Mutating a nanobody against PhnA

The target was the bacterial PhnA protein.

Target sequence: MEPRDASGHILQDGDSVTLAKDLKVKGMPKVLKRGETLKNIKVESDTSIECKIGKSTISVIAAFVKKKK

Starting nanobody, numbered sequentially rather than by an antibody scheme: QVQLVESGGGLVQAGGSLRLSCAASGFTISDYVVGWYRQAPGKEREFVAAIDVGDGDTYYADSVKGRFTISRDNAKNTVYLQMNSLKPEDTAVYYCAVATGIAISNKKLRFYWGQGTQVTVSS

Computed backbone of the complex, before any changes:
Amino acid sequence: MEPRDASGHILQDGDSVTLAKDLKVKGMPKVLKRGETLKNIKVESDTSIECKIGKSTISVIAAFVKKKK
Amino acid sequence: QVQLVESGGGLVQAGGSLRLSCAASGFTISDYVVGWYRQAPGKEREFVAAIDVGDGDTYYADSVKGRFTISRDNAKNTVYLQMNSLKPEDTAVYYCAVATGIAISNKKLRFYWGQGTQVTVSS
Repeated sequence: MEPRDASGHILQDGDSVTLAKDLKVKGMPKVLKRGETLKNIKVESDTSIECKIGKSTISVIAAFVKKKK
Repeated sequence: QVQLVESGGGLVQAGGSLRLSCAASGFTISDYVVGWYRQAPGKEREFVAAIDVGDGDTYYADSVKGRFTISRDNAKNTVYLQMNSLKPEDTAVYYCAVATGIAISNKKLRFYWGQGTQVTVSS
């Protein structure tokens, strides 16, 4: 099944999303800020997505992002 | 063994309230994100609410904001969902899930799921 964003929109590989809230990332010292854009996402499961940030791959619960149109 | 057990579901009239519980065993919830998802017949599972148990931050789907409240009791290793002002549209099987975090670097988010508890809201 395809994951849905904070507003219920279906997320697909290649989408861009913005963070709906400041998110602490386990394994990184930084907090990703609300409104920050993650580009070229990949679907990981029906509840999560992943995105490359620098050299790292970040997995995020889908409900905490918003799809960019 | 890791286990999540939901309870508190049932039949309730529209406008009523229910409190769901998610009791965890085999691990301590304090380092995790615990959430509720629901699935109505013929529909995809959807996010309802989550709590980062470590810091107490809460997150809600737009459809339940102002009506549902998620909370934790770390001493009982349990998360609750207080559902007020219930509508027929809230009818679903409610699942408790635990994730390794909201976001994680260089690992996949893992989810463990309970068996579900039925909530039926009649008019």

All structures and outcomes were computed, with each mutation's effect inferred from a predicted complex rather than measured.

The T58I mutation, in the nanobody's CDR2, was predicted to be tolerated. Thr58 had only grazed target Lys21, and isoleucine made no stable contact, so little seemed to depend on this side chain. The starting design remained the parent sequence.

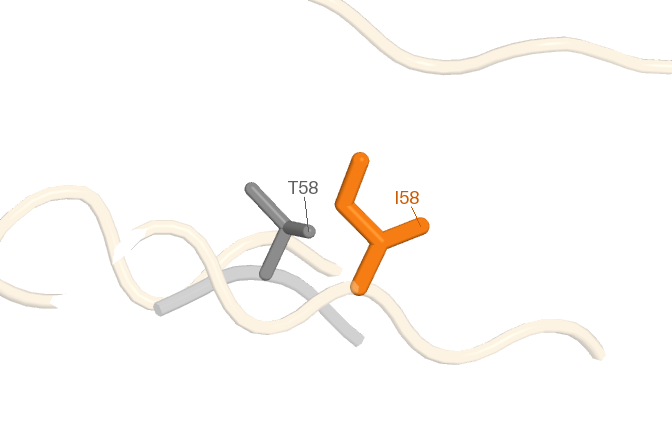
T58I with no target residue near enough to draw; close-ups show the old side chain in gray, the new one in orange and target residues in blue. Each close-up shows one of several predicted models, with close polar atoms joined by dashes; the text goes by what most predictions agree on, which may be fewer bonds.

I104Q+K108R, both in CDR3, left predicted affinity about level and was not kept. Gln104, like isoleucine, lay against target Lys26 and formed a backbone hydrogen bond with target Ser59, a bond that needs no particular side chain. Arg108 retained the lysine's contact with target Glu44 and added a salt bridge and a hydrogen bond to its backbone, without evident benefit to the pair.

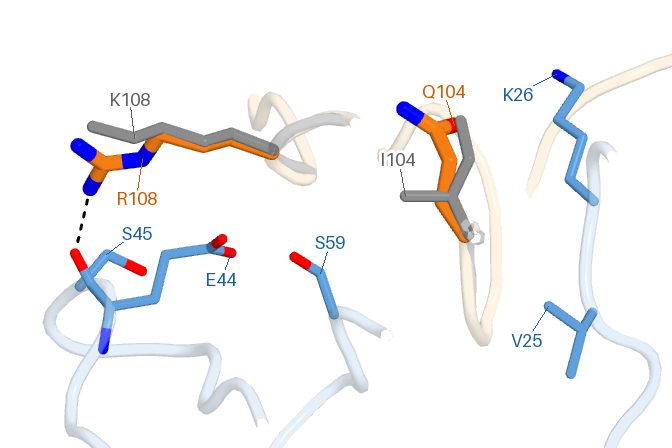
I104Q+K108R with target Val25, Lys26, Glu44, Ser45 and Ser59.

With S105I in CDR3, predicted affinity rose. Ser105 had made a backbone hydrogen bond with target Lys26 and rested on Gly27 and Met28 in the same loop. Isoleucine preserved all this and also reached Ser56 and Ile58 on a target strand. The larger, nonpolar side chain probably filled space between loop and strand, burying the greasy surfaces of target Met28 and Ile58. This mutant became the parent sequence.

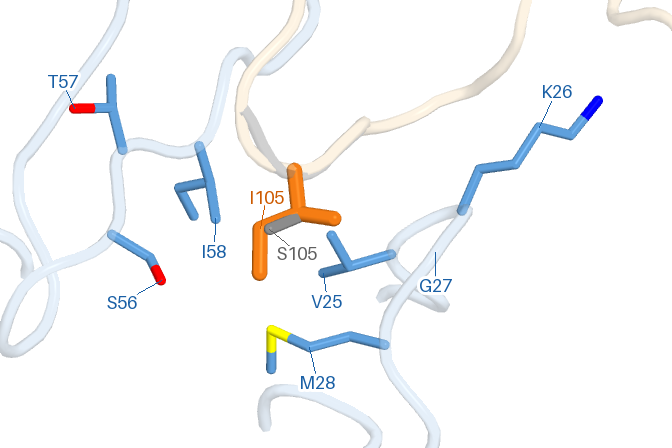
S105I among target residues Val25 to Met28 and Ser56 to Ile58.

The D55Y+N106L mutant scored below the parent sequence and was dropped. In CDR2, Asp55 had formed a salt bridge with target Lys24, which the uncharged tyrosine merely brushed. In CDR3, Leu106 still touched target Ser56 and paired backbones with Thr57, but it lacked the amide through which asparagine had also bonded to that threonine's backbone. Either polar loss could have been responsible.

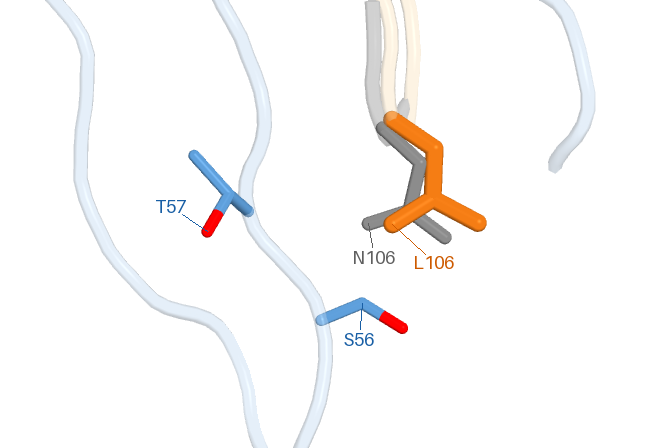
N106L beside target Ser56 and Thr57.

Y59D+G101K brought a large predicted loss and was discarded. Tyr59 in CDR2 had leaned on target Lys21 and Phe64, while Gly101 in CDR3 had lightly touched target Ile61. The mutant could not be placed on the target with confidence, so its contacts could not be read. Removing an aromatic ring and adding a long, charged side chain were both plausible causes.

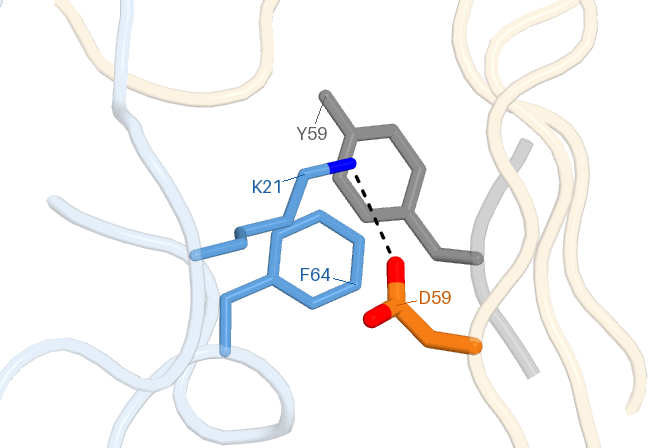
Y59D shown with target Lys21 and Phe64.

L109Q, in CDR3, was predicted to be harmless, and the parent sequence stood. Leu109 had covered target Ser48, Ser59, Val60 and Ile61, with its backbone bonded to target Glu44. Glutamine kept only that bond and the Ser48 contact. Elsewhere some contacts lapsed and others appeared, including a salt bridge from binder Asp57 to target Lys24. These may have compensated, but it was unclear why losing nonpolar packing cost so little.

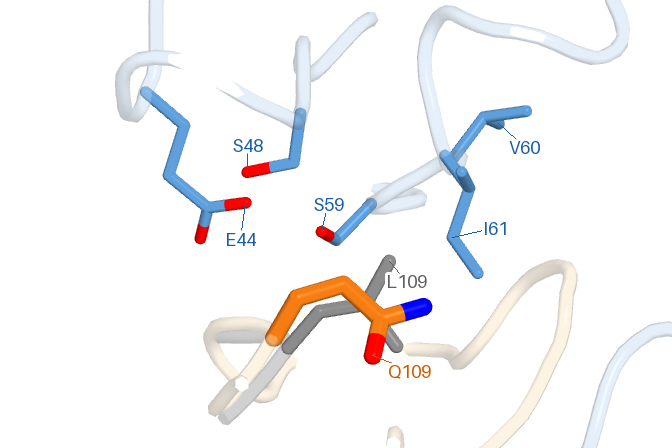
L109Q with target Glu44, Ser48, Ser59, Val60 and Ile61.

For A99Y+G101W, both in CDR3, predicted affinity fell. The small original residues had scarcely reached target Ile61, whereas Tyr99 packed against it and Tryptophan at 101 met target Lys26. However, binder Asp31 and Thr58 lost their backbone hydrogen bonds to target Lys26 and Lys21, and binder Phe47 left target Phe64. The added bulk may have shifted the nanobody, and the pair was not retained.

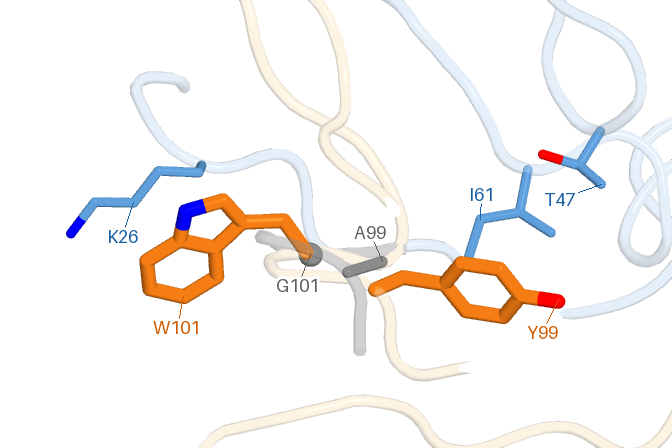
A99Y+G101W near target Lys26, Thr47 and Ile61.

L109F was predicted to be damaging and was set aside. Phenylalanine covered the same target residues as leucine but lost the backbone bond to target Glu44. The contacts of binder Asp31, Phe47 and Thr58 again disappeared, despite new ones such as a salt bridge from binder Asp57 to target Lys21. A rigid ring was perhaps too bulky for this spot on the target's strands.

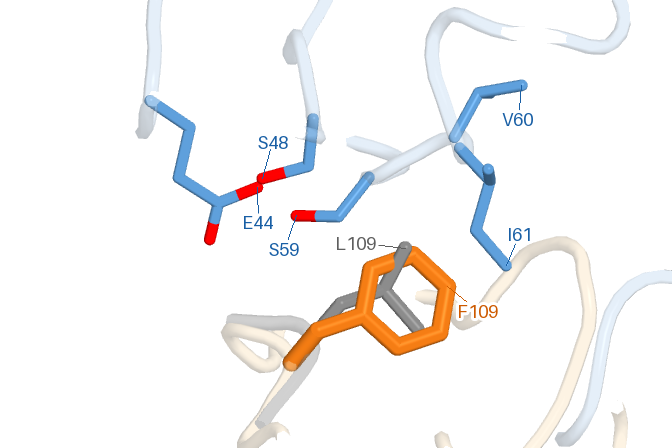
L109F with target Glu44, Ser48, Ser59, Val60 and Ile61.

T100D, in CDR3, gave a predicted gain and joined S105I in the parent sequence. Threonine and aspartate made the same backbone hydrogen bond to target Lys26, so no new contact accounted for it. One reasonable inference was that a negative charge suited this lysine-rich target loop even without a stable salt bridge.

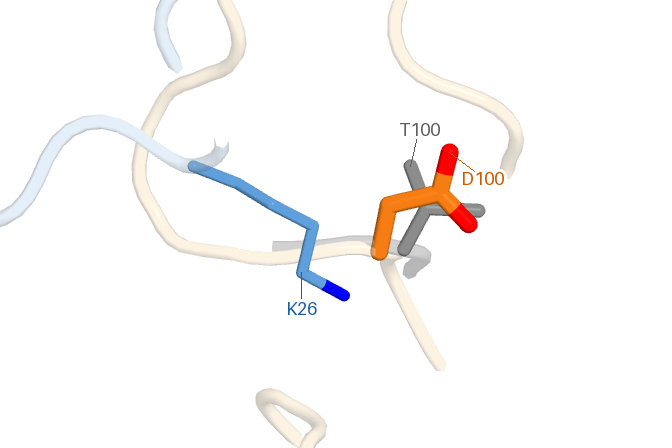
T100D next to target Lys26.

Changing that residue again, with D100S, was predicted to be harmful. The backbone bond to target Lys26 persisted. Both neutral residues, threonine and serine, had now scored below aspartate, which supported the charge explanation. Asp100 stayed.

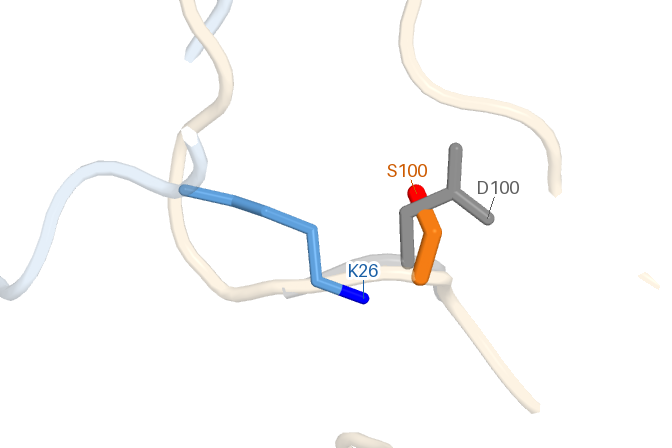
D100S next to target Lys26.

The CDR3 mutant L109K+F111Y scored far below the parent sequence and was rejected. Lys109 gained a backbone bond to target Ser59 but lost leucine's packing on target Ser48 and Val60. Tyr111 touched target Thr47 and Ile61 as phenylalanine had. Nearby, binder Asn106 and Lys107 lost contacts, and Asp100 traded its backbone bond to target Lys26 for a salt bridge. A charge beside nonpolar Ile61 may have been costly, though the new hydroxyl could also have contributed.

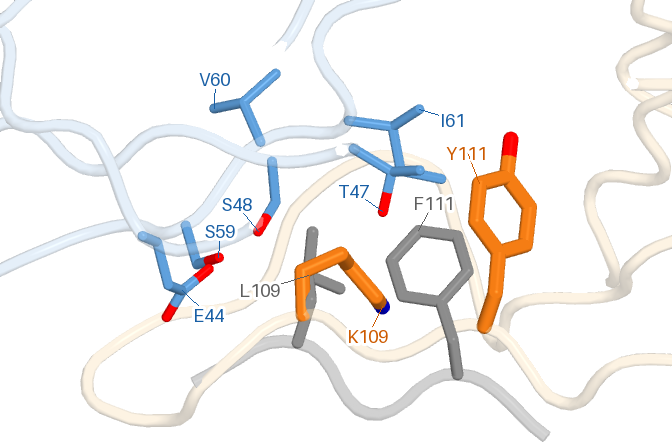
L109K+F111Y with target Glu44, Thr47, Ser48 and Ser59 to Ile61.

Y59D alone lowered predicted affinity and was not kept. Aspartate still touched target Phe64 but no longer reached Lys21, and binder Ala50 also lost contact with Phe64. A broad ring probably covered this patch better than a short acid. The drop was smaller than for Y59D+G101K, suggesting that Lys101 had added harm, although the parent sequence had since changed.

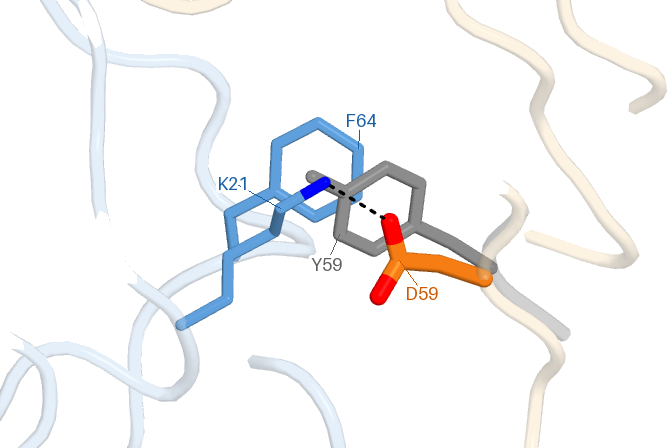
The single mutation Y59D with target Lys21 and Phe64.

N106T+L109M produced a predicted loss, leaving the parent sequence in place. Thr106 kept the backbone pairing with target Thr57 but lost asparagine's additional bond and its contact with target Ser56. Met109 reproduced leucine's contacts and added a backbone bond to target Ser59, while binder Lys107 lost its own bond there and Tyr37 left target Thr47. Both mutants lacking Asn106 had fared worse, hinting that its amide mattered, but neither isolated it.

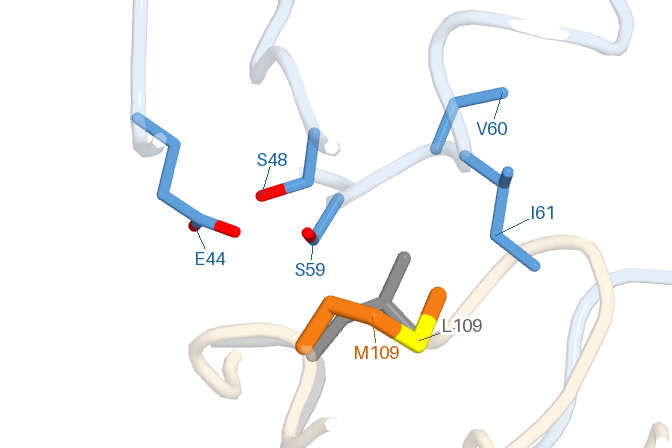
L109M with target Glu44, Ser48, Ser59, Val60 and Ile61.

With G54S+I102P, predicted affinity rose sharply, and both mutations entered the parent sequence. In CDR2, Gly54 had made no lasting contact, whereas serine hydrogen-bonded to target Lys24. In CDR3, Pro102 sat on target Leu23 and Phe64 just as isoleucine had, and kept the backbone bond with target Ile61, presumably through its carbonyl, since proline has no amide hydrogen. Its ring may have stiffened the loop in a suitable shape. The gain could not be assigned to either mutation alone.

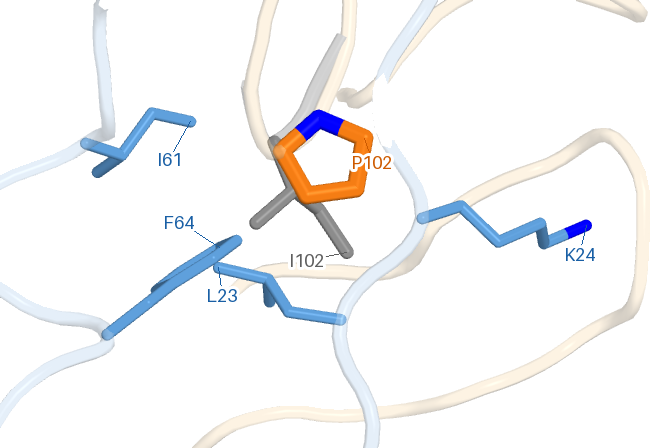
I102P with target Leu23, Lys24, Ile61 and Phe64.

P102F was predicted to be severely damaging, so proline stayed. Phenylalanine contacted the same target residues, but the surroundings rearranged. Binder Asp31 and Thr58 lost their backbone bonds, binder Tyr59 moved from target Leu23 toward Ala6 and Ala20, and the nanobody's framework Glu44 came near the like-charged target Glu2. A site that had accepted isoleucine and proline apparently had too little room for an aromatic ring.

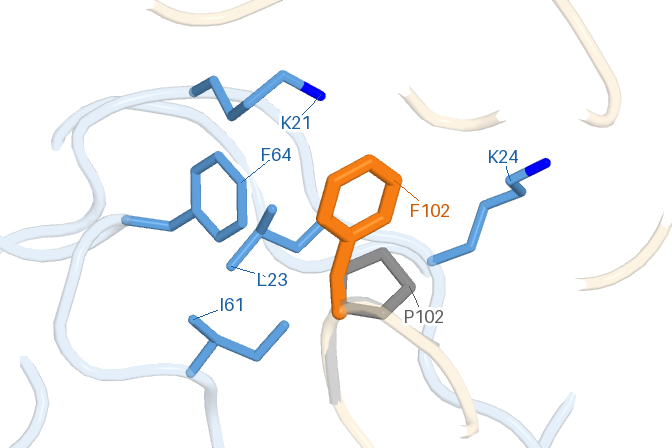
P102F with target Lys21, Leu23, Lys24, Ile61 and Phe64.

G101S+F111L, in CDR3, scored about level with the parent sequence and was not adopted. Ser101 touched target Lys26, and Leu111 kept target Thr47 but no longer reached Ile61. Binder Asp31 and Asp100 lost their backbone bonds to target Lys26, and Asp55 its salt bridge to Lys24. The contacts did not explain why these losses were tolerated.

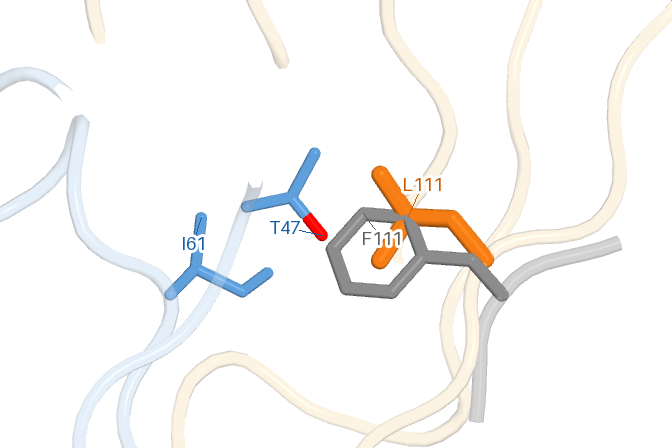
F111L beside target Thr47 and Ile61.

Predicted affinity fell with D57W in CDR2, and aspartate was retained. In the current parent sequence, Asp57 formed a salt bridge with target Lys21. Tryptophan replaced it with packing on Lys21 and Phe64, while binder Phe47, Thr58 and Tyr59 each lost a contact. Charge pairing seemed to suit this position better than bulk.

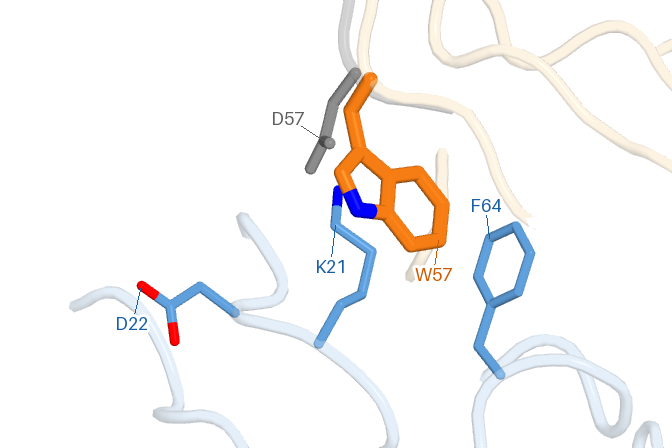
D57W with target Lys21, Asp22 and Phe64.

K108R by itself was predicted to be harmless but was not carried forward. Arginine lay against target Glu44 like lysine and added a hydrogen bond to its backbone, this time without a salt bridge. The two basic residues appeared interchangeable.

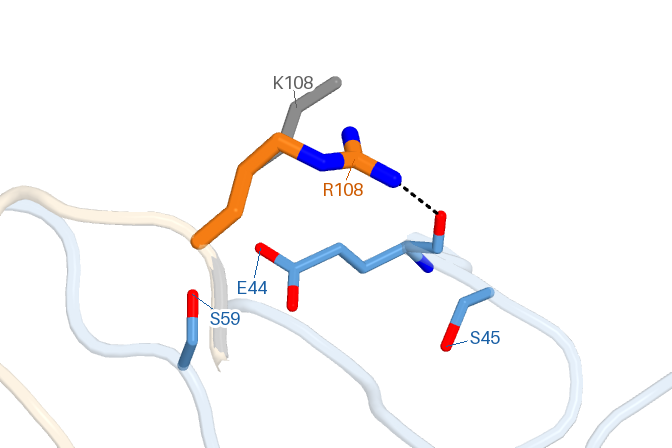
K108R with target Glu44, Ser45 and Ser59.

A103K, in CDR3, caused a steep predicted loss and was discarded. Ala103 had nestled against target Val25 and Val60 and paired backbones with Lys26. Lysine lost all of this and simply rested on Lys26, while binder Asp31, Phe47 and Asp55 also lost contacts. A long, positive side chain probably could not fit a small nonpolar site beside a target lysine.

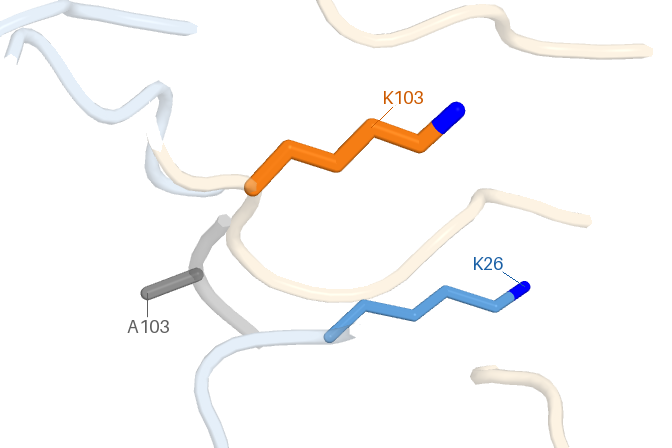
A103K near target Lys26, with the old binder laid onto the new pose.

The best design carried G54S+T100D+I102P+S105I. It scored far above the starting nanobody, and its interface was predicted with confidence.

Final sequence: QVQLVESGGGLVQAGGSLRLSCAASGFTISDYVVGWYRQAPGKEREFVAAIDVSDGDTYYADSVKGRFTISRDNAKNTVYLQMNSLKPEDTAVYYCAVADGPAIINKKLRFYWGQGTQVTVSS

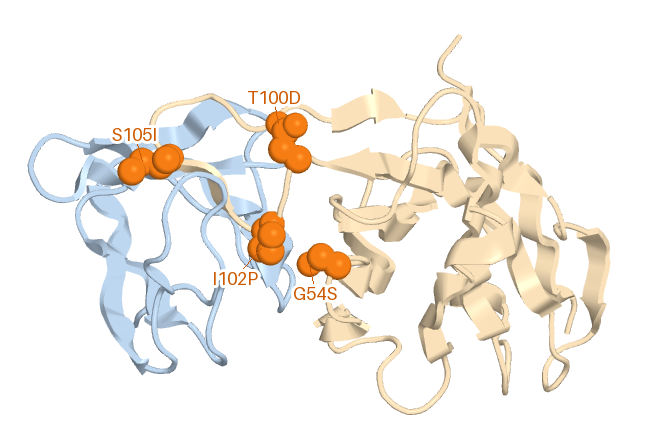
The whole final complex, with the target in pale blue, the binder in pale orange and side chains that differ from the start as orange spheres.

Overall, the predictions favored a CDR3 whose residues 102 to 107 made backbone hydrogen bonds to the target's Thr57 to Ile61 strand and Lys26 loop. Along it they preferred a compact nonpolar residue at 102, alanine at 103, isoleucine at 105 and probably asparagine at 106. Leucine suited 109, although glutamine was tolerated. Tyr59 was favored against target Lys21 and Phe64, and acids at 57 and 100 near target Lys21 and Lys26. Ser54 and Asp55 engaged target Lys24, but neither was tested alone. Positions 58 and 108, and in paired mutants 104 and 111, accepted some change.

The predictions argued against aromatic rings at 57, 102 and 109, lysine at 103, and removing the charge at 100 or the ring at 59. With less certainty, they also disfavored large side chains at 99 and 101 and lysine at 109. Added bulk paid off at 105, where there seemed to be room, but elsewhere it often came with lost contacts across the interface.